Client: Which surface of the target does this antibody Fv cover?

Consultant: A patch of helices and loops, rich in tyrosines and charged residues, on a tetratricopeptide repeat protein from Enterobacter cloacae. All structures and binding outcomes here are computer predictions, not measurements.

Client: The target is: MRLLFFLFIISATSCVSQPTNIDLATETNADDLYTIANMYSSGFGAPKDIGTAFKLYEKAARLGNVDAQLAVGDFYYDGTEVQRSYSKARYWYEKSARGGNAISQSNLGYMYLNGEGVSVDNKPARFWFELAVKQGDPAAECFFGV

The starting antibody is: VH: EVQLQESGAELMKPGASVKISCKATGYTFTSYWIEWIKQRPGHSLEWIGEINPKNGETYYNEKVKGKVTFTADASSNTAYMQLSSLTSEDSAVYYCARFSPTEDYWGQGTTLTVSS VL: DIELTQSPATLSVTPGDSVSLSCRASQSVRRRLHWYQQKSHESPRLLIKYASELVSGIPSRFSGSGSGTDFTLSINSVETEDFGVYFCQQRFRLPRTFGGGTKLDIK

This is the structural model for those sequences.
Amino acid sequence: MRLLFFLFIISATSCVSQPTNIDLATETNADDLYTIANMYSSGFGAPKDIGTAFKLYEKAARLGNVDAQLAVGDFYYDGTEVQRSYSKARYWYEKSARGGNAISQSNLGYMYLNGEGVSVDNKPARFWFELAVKQGDPAAECFFGV
Amino acid sequence: EVQLQESGAELMKPGASVKISCKATGYTFTSYWIEWIKQRPGHSLEWIGEINPKNGETYYNEKVKGKVTFTADASSNTAYMQLSSLTSEDSAVYYCARFSPTEDYWGQGTTLTVSS
Amino acid sequence: DIELTQSPATLSVTPGDSVSLSCRASQSVRRRLHWYQQKSHESPRLLIKYASELVSGIPSRFSGSGSGTDFTLSINSVETEDFGVYFCQQRFRLPRTFGGGTKLDIK
């Protein structure tokens, strides 16, 4: 309904064939939803609207976009648009981490190291950090360098 | 508006226990975590821990394990921090706070003095 | 625990001067670094959230920058009401930690 984007590729002579609106309620492509959510989150390409960004990230995350799963995890970790919950953050970080997202693997490792939403357990912490290191994540490299 | 009102100053003897209250008004009490922070005179702020008033979930700074217990009473919109086995190192100002991505609200602080 | 090191410990300035305060984290906190002002006998007041976002109602002479491990709070043209102690705080990992503070004094 709202959240409609105007493509400004030809602002002086708008092309009639270009959609002036994207129906976000019917969009089912997870990567497209993630891209649009980023526009609302940053205010670049759309008016900044964190509430709308969260709804789009959540839909993209449920559809399997691993970067959106990281984003939803961050919303629960910080308490942005939702009450802060480390257990829900861990749930979404784990889905993202199993999908190969290195930041989520590192985040999950730290959650086990620090007892955030789980009991402190260095064994799973090391497991997730090792996966993140293989992808060159600096935070995981710091853990092993100590 | 949003307010966190703490209980008044306490003068206590070593070995005693004390319970500091933090009454919340102006928002839905169970929607936000309550944070507890200690500040000794001339020192920086030290995070003690937090409680979720919705379900009673807590996180404590490891440095205060066994010293501190948090509770929350949703019917009175009040969070509590109990300190046990008081020593002179517990003499400080204690704040409750509500952190969020958008705004902070802090209580006025409760001064605890533990003297022999 | 993530240690936050603030420098300098004390900064003496004249109203109208511009200043920068440093906060360094022992490991990355990404941008989950916040700045507080505390005046004598008062509760801390949040100035900057997420490294660089000015809190509603805070004067625009305050700004923040940085990410990862190195962060800066800047005050453009210090006013007399700005004197006090400034703390950084990280909310990236438990336990939450604060820096040791920078005292901003009138010269």

Consultant: Numbering is sequential along each chain. H: and L: mark heavy and light chain residues; unprefixed residues are the target's. Each round builds on the best design so far, the parent sequence.

Client: What comes of H:Lys54 to Arg, H:Tyr59 to His and L:Phe92 to Met?

Consultant: Predicted affinity holds about level, so the parent sequence stays. H:Arg54 gains a hydrogen bond to Gln83 and H:Glu35 a salt bridge to Arg84, but H:His59 loses tyrosine's bond to the Gly117 backbone. These changes may cancel.

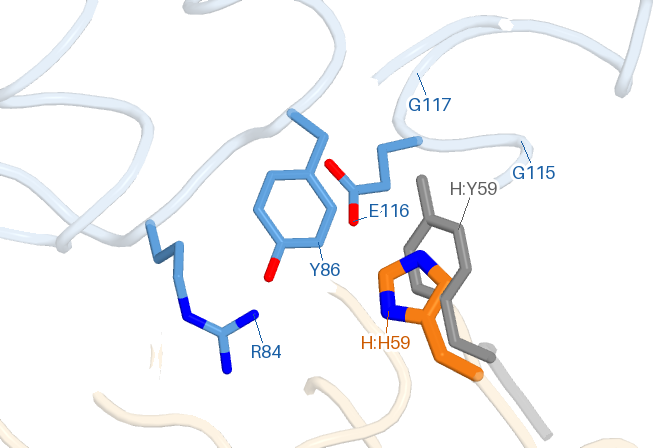
H:Tyr59 to His near Tyr86 and Gly117, with the old side chain gray, the new orange and target residues blue. The close-ups each come from a single predicted structure, whose polar contacts are dashed; a bond that most other predictions lack is treated as absent in the text.

Client: And L:Arg30 to Gly with L:Leu94 to Ser?

Consultant: Predicted affinity decreases. In the parent sequence, L:Arg30 hydrogen-bonds to Asn107 and L:Leu94 rests against Tyr86 and Glu116. Smaller residues plausibly sacrifice these contacts, though the variant cannot be placed reliably.

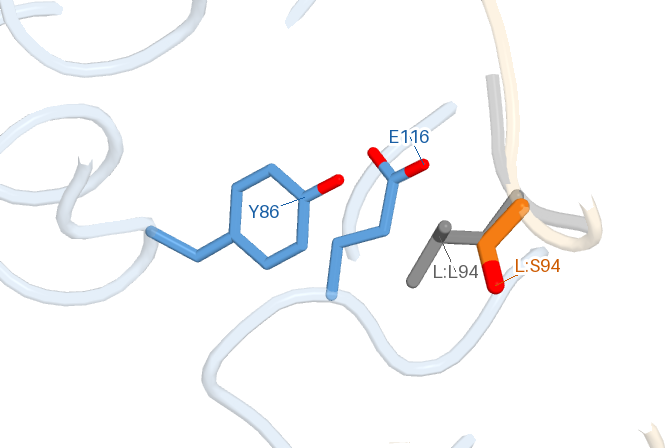
L:Leu94 to Ser beside Tyr86 and Glu116.

Client: What about H:Trp33 to Tyr, H:Asn52 to Tyr and L:Arg93 to Glu?

Consultant: They bring a large decrease in predicted affinity. H:Trp33 normally lies against Arg84 and bonds to its backbone, H:Asn52 bonds to Gln83, and L:Arg93 leans on Tyr110. The new contacts are uncertain, and no substitution can be singled out.

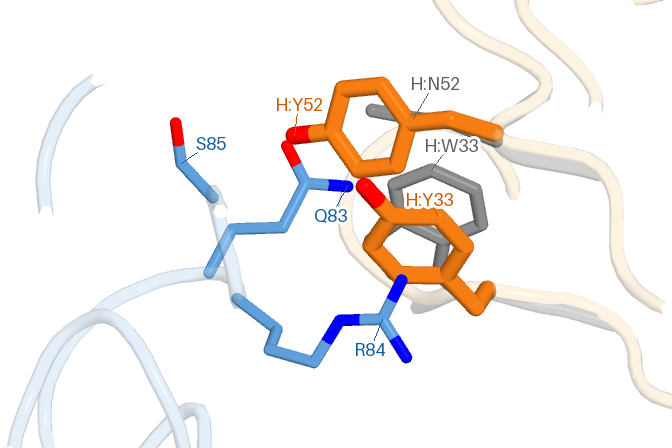
H:Trp33 to Tyr and H:Asn52 to Tyr, overlaid on the earlier pose near Gln83 and Arg84.

Client: H:Glu50 to Lys, H:Asn52 to Arg and L:Arg96 to Leu?

Consultant: Predicted affinity decreases sharply, leaving no dependable model. H:Glu50 forms a salt bridge with Arg84, so lysine may turn attraction into repulsion. The side chains bonding to Gln83 and Tyr86 are replaced too.

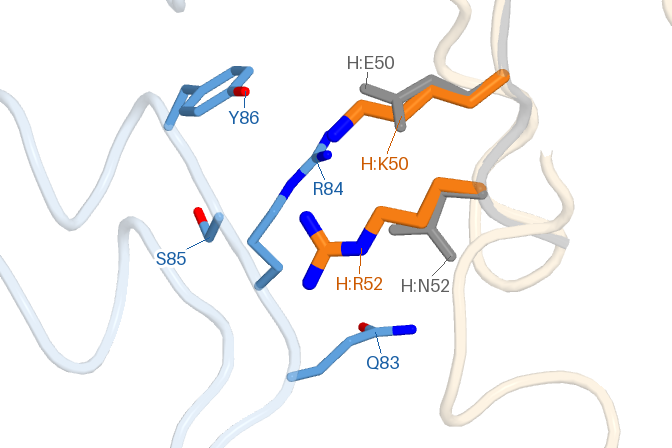
H:Glu50 to Lys and H:Asn52 to Arg, overlaid on the earlier pose near Gln83, Arg84 and Tyr86.

Client: How do H:Ser31 to Lys and H:Thr102 to Glu fare?

Consultant: Predicted affinity increases, and both enter the parent sequence. The contacts don't explain it: H:Lys31 loses serine's backbone hydrogen bond to Gln83, and H:Glu102 brings negative charge near Glu81, where threonine has no lasting contact.

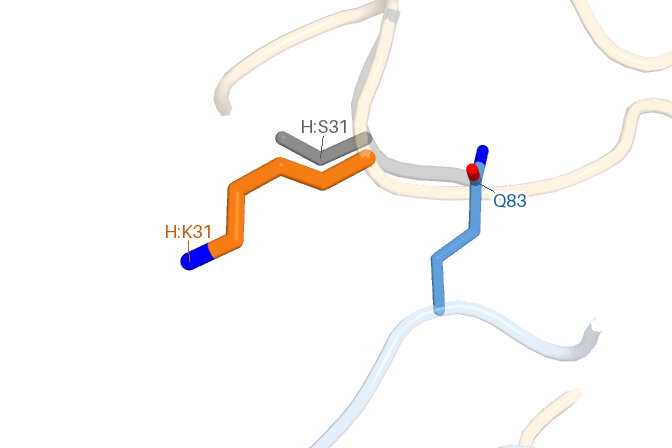
H:Ser31 to Lys beside Gln83.

Client: What of H:Tyr59 to Phe, L:Arg30 to Tyr and L:Arg32 to His?

Consultant: Predicted affinity decreases steeply. The new arrangement is unclear, but mostly neutral histidine is unlikely to replace L:Arg32's salt bridges to Asp74 and Asp78. Phenylalanine also lacks the hydroxyl that reaches Gly117, and the Asn107 bond may go.

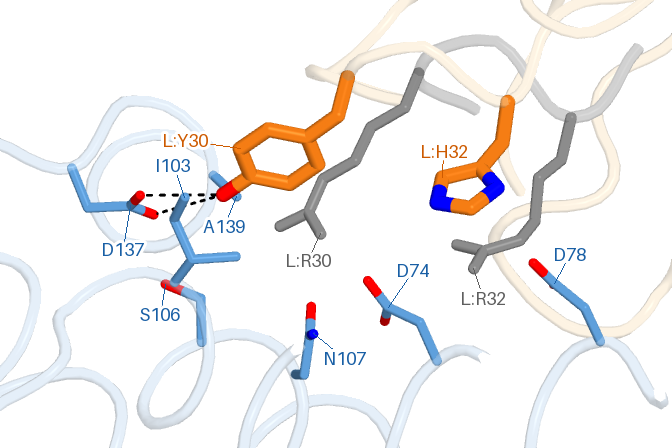
L:Arg30 to Tyr and L:Arg32 to His near Asp74, Asp78 and Asn107.

Client: H:Tyr59 to Arg with L:Arg96 to Thr?

Consultant: Another large decrease in predicted affinity, with no trustworthy structure. Losing the ring against Tyr86 may matter, and any relief from removing L:Arg96's positive charge near Arg84 seems insufficient.

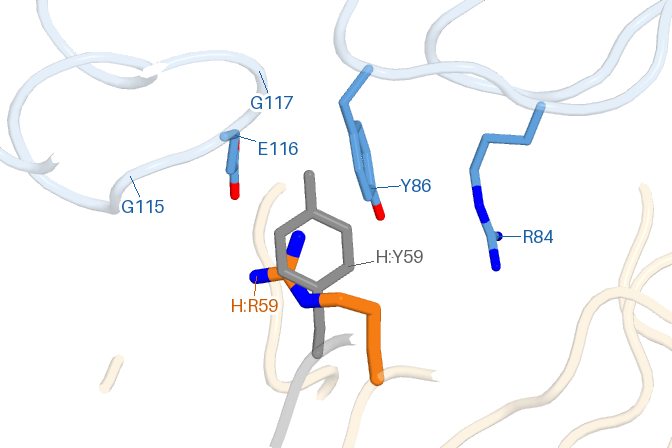
H:Tyr59 to Arg near Arg84, Tyr86 and Gly117.

Client: And L:Phe92 to Lys with L:Arg96 to Thr?

Consultant: This pair decreases predicted affinity. L:Lys92 keeps the backbone bond to Tyr77 but trades Tyr110 packing for a bond to Asn107, which L:Arg30 loses. L:Thr96 makes no stable contact, so arginine may be useful there despite neighbouring Arg84.

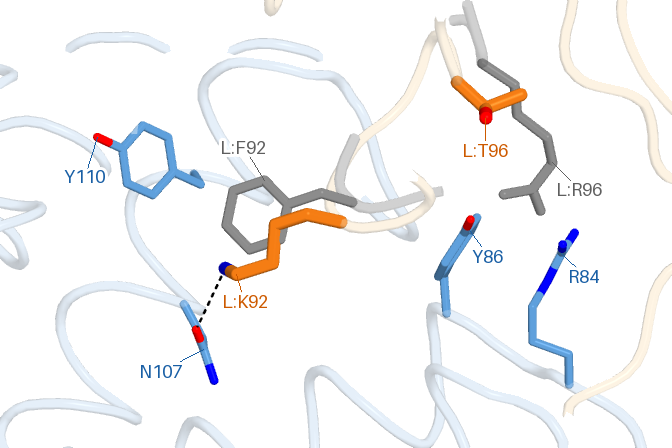
L:Phe92 to Lys and L:Arg96 to Thr with Arg84, Tyr86, Asn107 and Tyr110.

Client: What does H:Lys31 to Leu do alone?

Consultant: Predicted affinity decreases. Both residues only graze Gln83, so contacts offer no explanation; perhaps this peripheral position prefers a polar side chain.

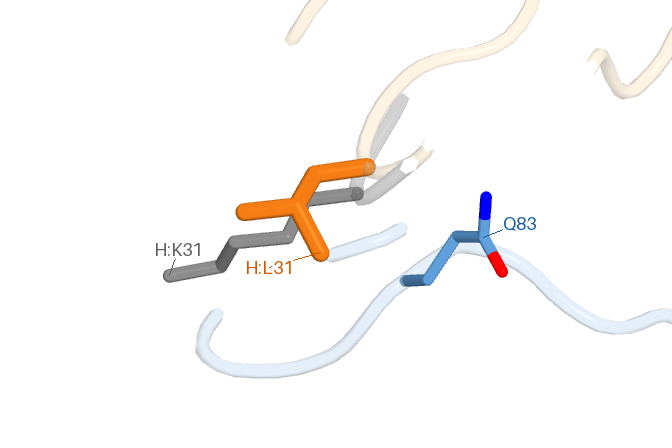
H:Lys31 to Leu beside Gln83.

Client: And L:Leu94 to His alone?

Consultant: Predicted affinity increases greatly, and histidine joins the parent sequence. It keeps leucine's packing against Tyr86 and Glu116 and the backbone bond to Glu116, while adding a hydrogen bond to Tyr86. Nearby, H:Trp33 and H:Glu50 gain contacts with Tyr86 and H:Glu35 pairs with Arg84, although L:Arg93 leaves Asn114. A ring that both packs and hydrogen-bonds seems to suit this CDR-L3 site.

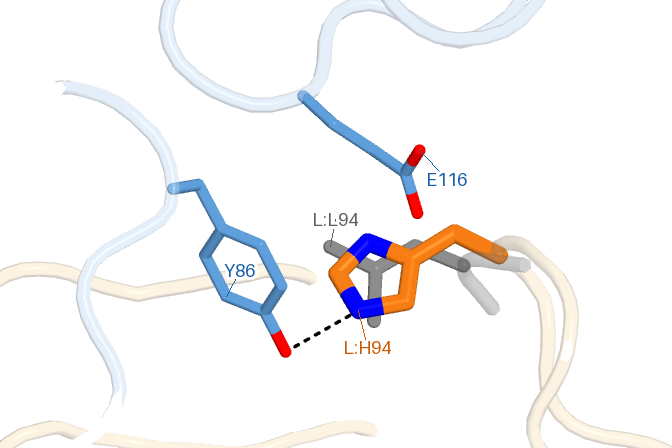
L:Leu94 to His beside Tyr86 and Glu116.

Client: How about H:Tyr32 to Ala, H:Pro101 to Asn and L:Phe92 to Tyr?

Consultant: The result is a decrease in predicted affinity. Proline in CDR-H3 covers Asp78, Gly79 and Thr80; asparagine reaches only Thr80. L:Arg32 also leaves Tyr77, and these losses may outweigh a new bond from L:Tyr50 to Asp78. L:Tyr92 takes over L:Arg30's bond to Asn107, while H:Ala32, like tyrosine, merely brushes Gln83.

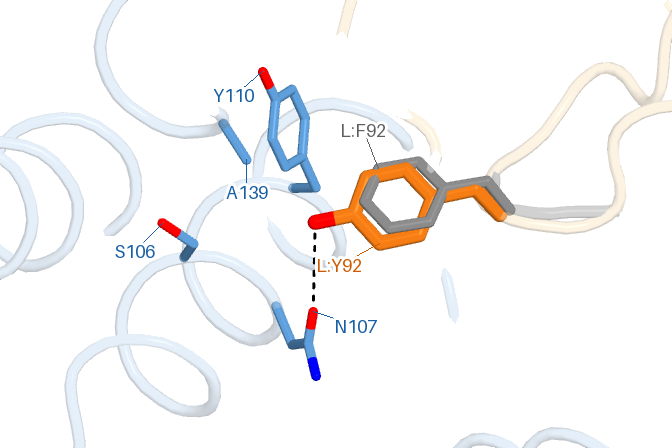
L:Phe92 to Tyr near Asn107 and Tyr110.

Client: L:Phe92 to Val with L:His94 to Ser?

Consultant: Predicted affinity decreases greatly. Both keep their backbone bonds, but valine gives up Tyr110 and serine loses the packing and hydrogen bond with Tyr86. L:Arg30 also parts from Asp137, and L:Arg32 from Tyr77. Given histidine's effect alone, its removal probably contributes.

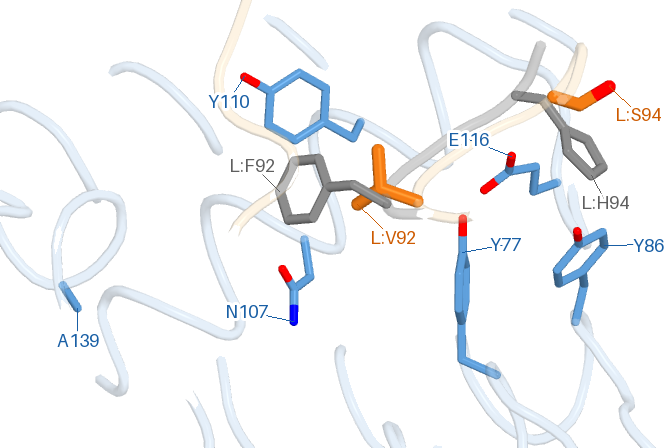
L:Phe92 to Val and L:His94 to Ser near Tyr77, Tyr86, Tyr110 and Glu116.

Client: What about H:Lys54 to Pro, L:Gln27 to His and L:Phe92 to Ser?

Consultant: Together they increase predicted affinity, and all are carried forward. L:His27 stays against Cys142 and L:Ser92 keeps the backbone bond to Tyr77, but both lose Tyr110. H:Pro54, like lysine, hardly meets Gln83. The benefit may be indirect: L:Arg30 exchanges Asn107 and Asp137 for a salt bridge with Asp74, and L:Arg32 gains a bond to Tyr93.

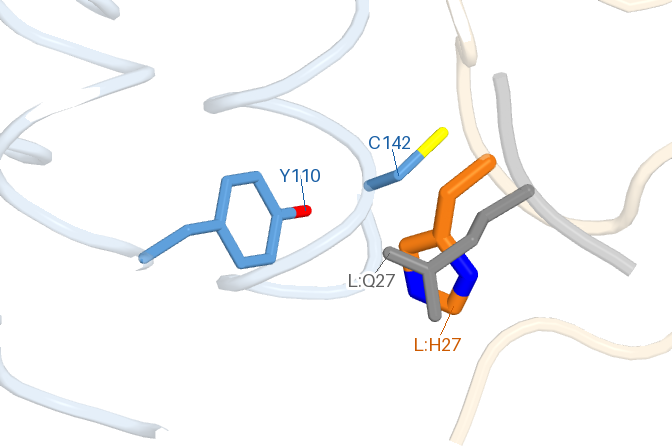
L:Gln27 to His beside Tyr110 and Cys142.

Client: And H:Lys31 to Thr, H:Trp33 to Tyr and L:Tyr50 to Leu?

Consultant: Predicted affinity decreases sharply. H:Tyr33 still lies against Arg84 and Tyr86 but loses tryptophan's bond to the Arg84 backbone, a plausible cost. L:Leu50 drops a faint Asp78 contact, and H:Thr31 remains marginal. An added bond from L:His94 to Glu116 does not compensate.

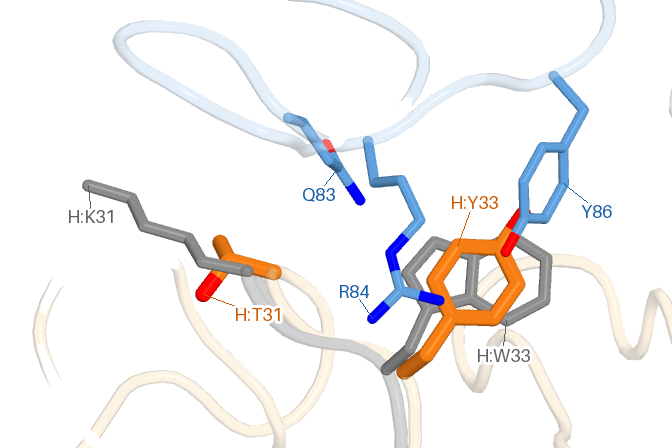
H:Trp33 to Tyr and H:Lys31 to Thr near Gln83, Arg84 and Tyr86.

Client: Which design comes out best?

Consultant: The one carrying H:Ser31 to Lys, H:Lys54 to Pro, H:Thr102 to Glu, L:Gln27 to His, L:Phe92 to Ser and L:Leu94 to His. Its predicted affinity is far above the start's, and its sequence is: VH: EVQLQESGAELMKPGASVKISCKATGYTFTKYWIEWIKQRPGHSLEWIGEINPPNGETYYNEKVKGKVTFTADASSNTAYMQLSSLTSEDSAVYYCARFSPEEDYWGQGTTLTVSS VL: DIELTQSPATLSVTPGDSVSLSCRASHSVRRRLHWYQQKSHESPRLLIKYASELVSGIPSRFSGSGSGTDFTLSINSVETEDFGVYFCQQRSRHPRTFGGGTKLDIK

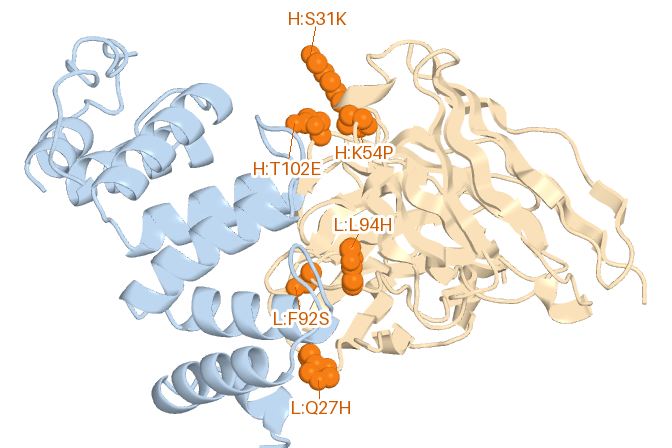
The final complex, target pale blue and binder pale orange, with side chains that differ from the start as orange spheres.

Client: So what does this target want from a binder?

Consultant: The predictions favor surrounding Arg84 and Tyr86: acidic H:Glu35 and H:Glu50 for the charge, and rings that pack and hydrogen-bond at H:Trp33, H:Tyr59 and L:His94. Only that histidine's gain is isolated by a single substitution. They also favor positive L:Arg30 and L:Arg32 at the acidic Asp74 and Asp78 patch, polar H:Asn52 at Gln83, and compact H:Pro101 against Asp78 through Thr80. L:Arg96 appears worth keeping, since it ultimately bonds to Tyr77, Tyr86 and Glu116. L:Ser92 works through its backbone and needs no ring.

Designs fare worse in the predictions when they shrink the residue at L:94, replace H:Trp33 or L:Arg96, reverse H:Glu50's charge or remove L:Arg32's, although all those warnings come from combined substitutions. Leucine at H:31 is disfavored on its own.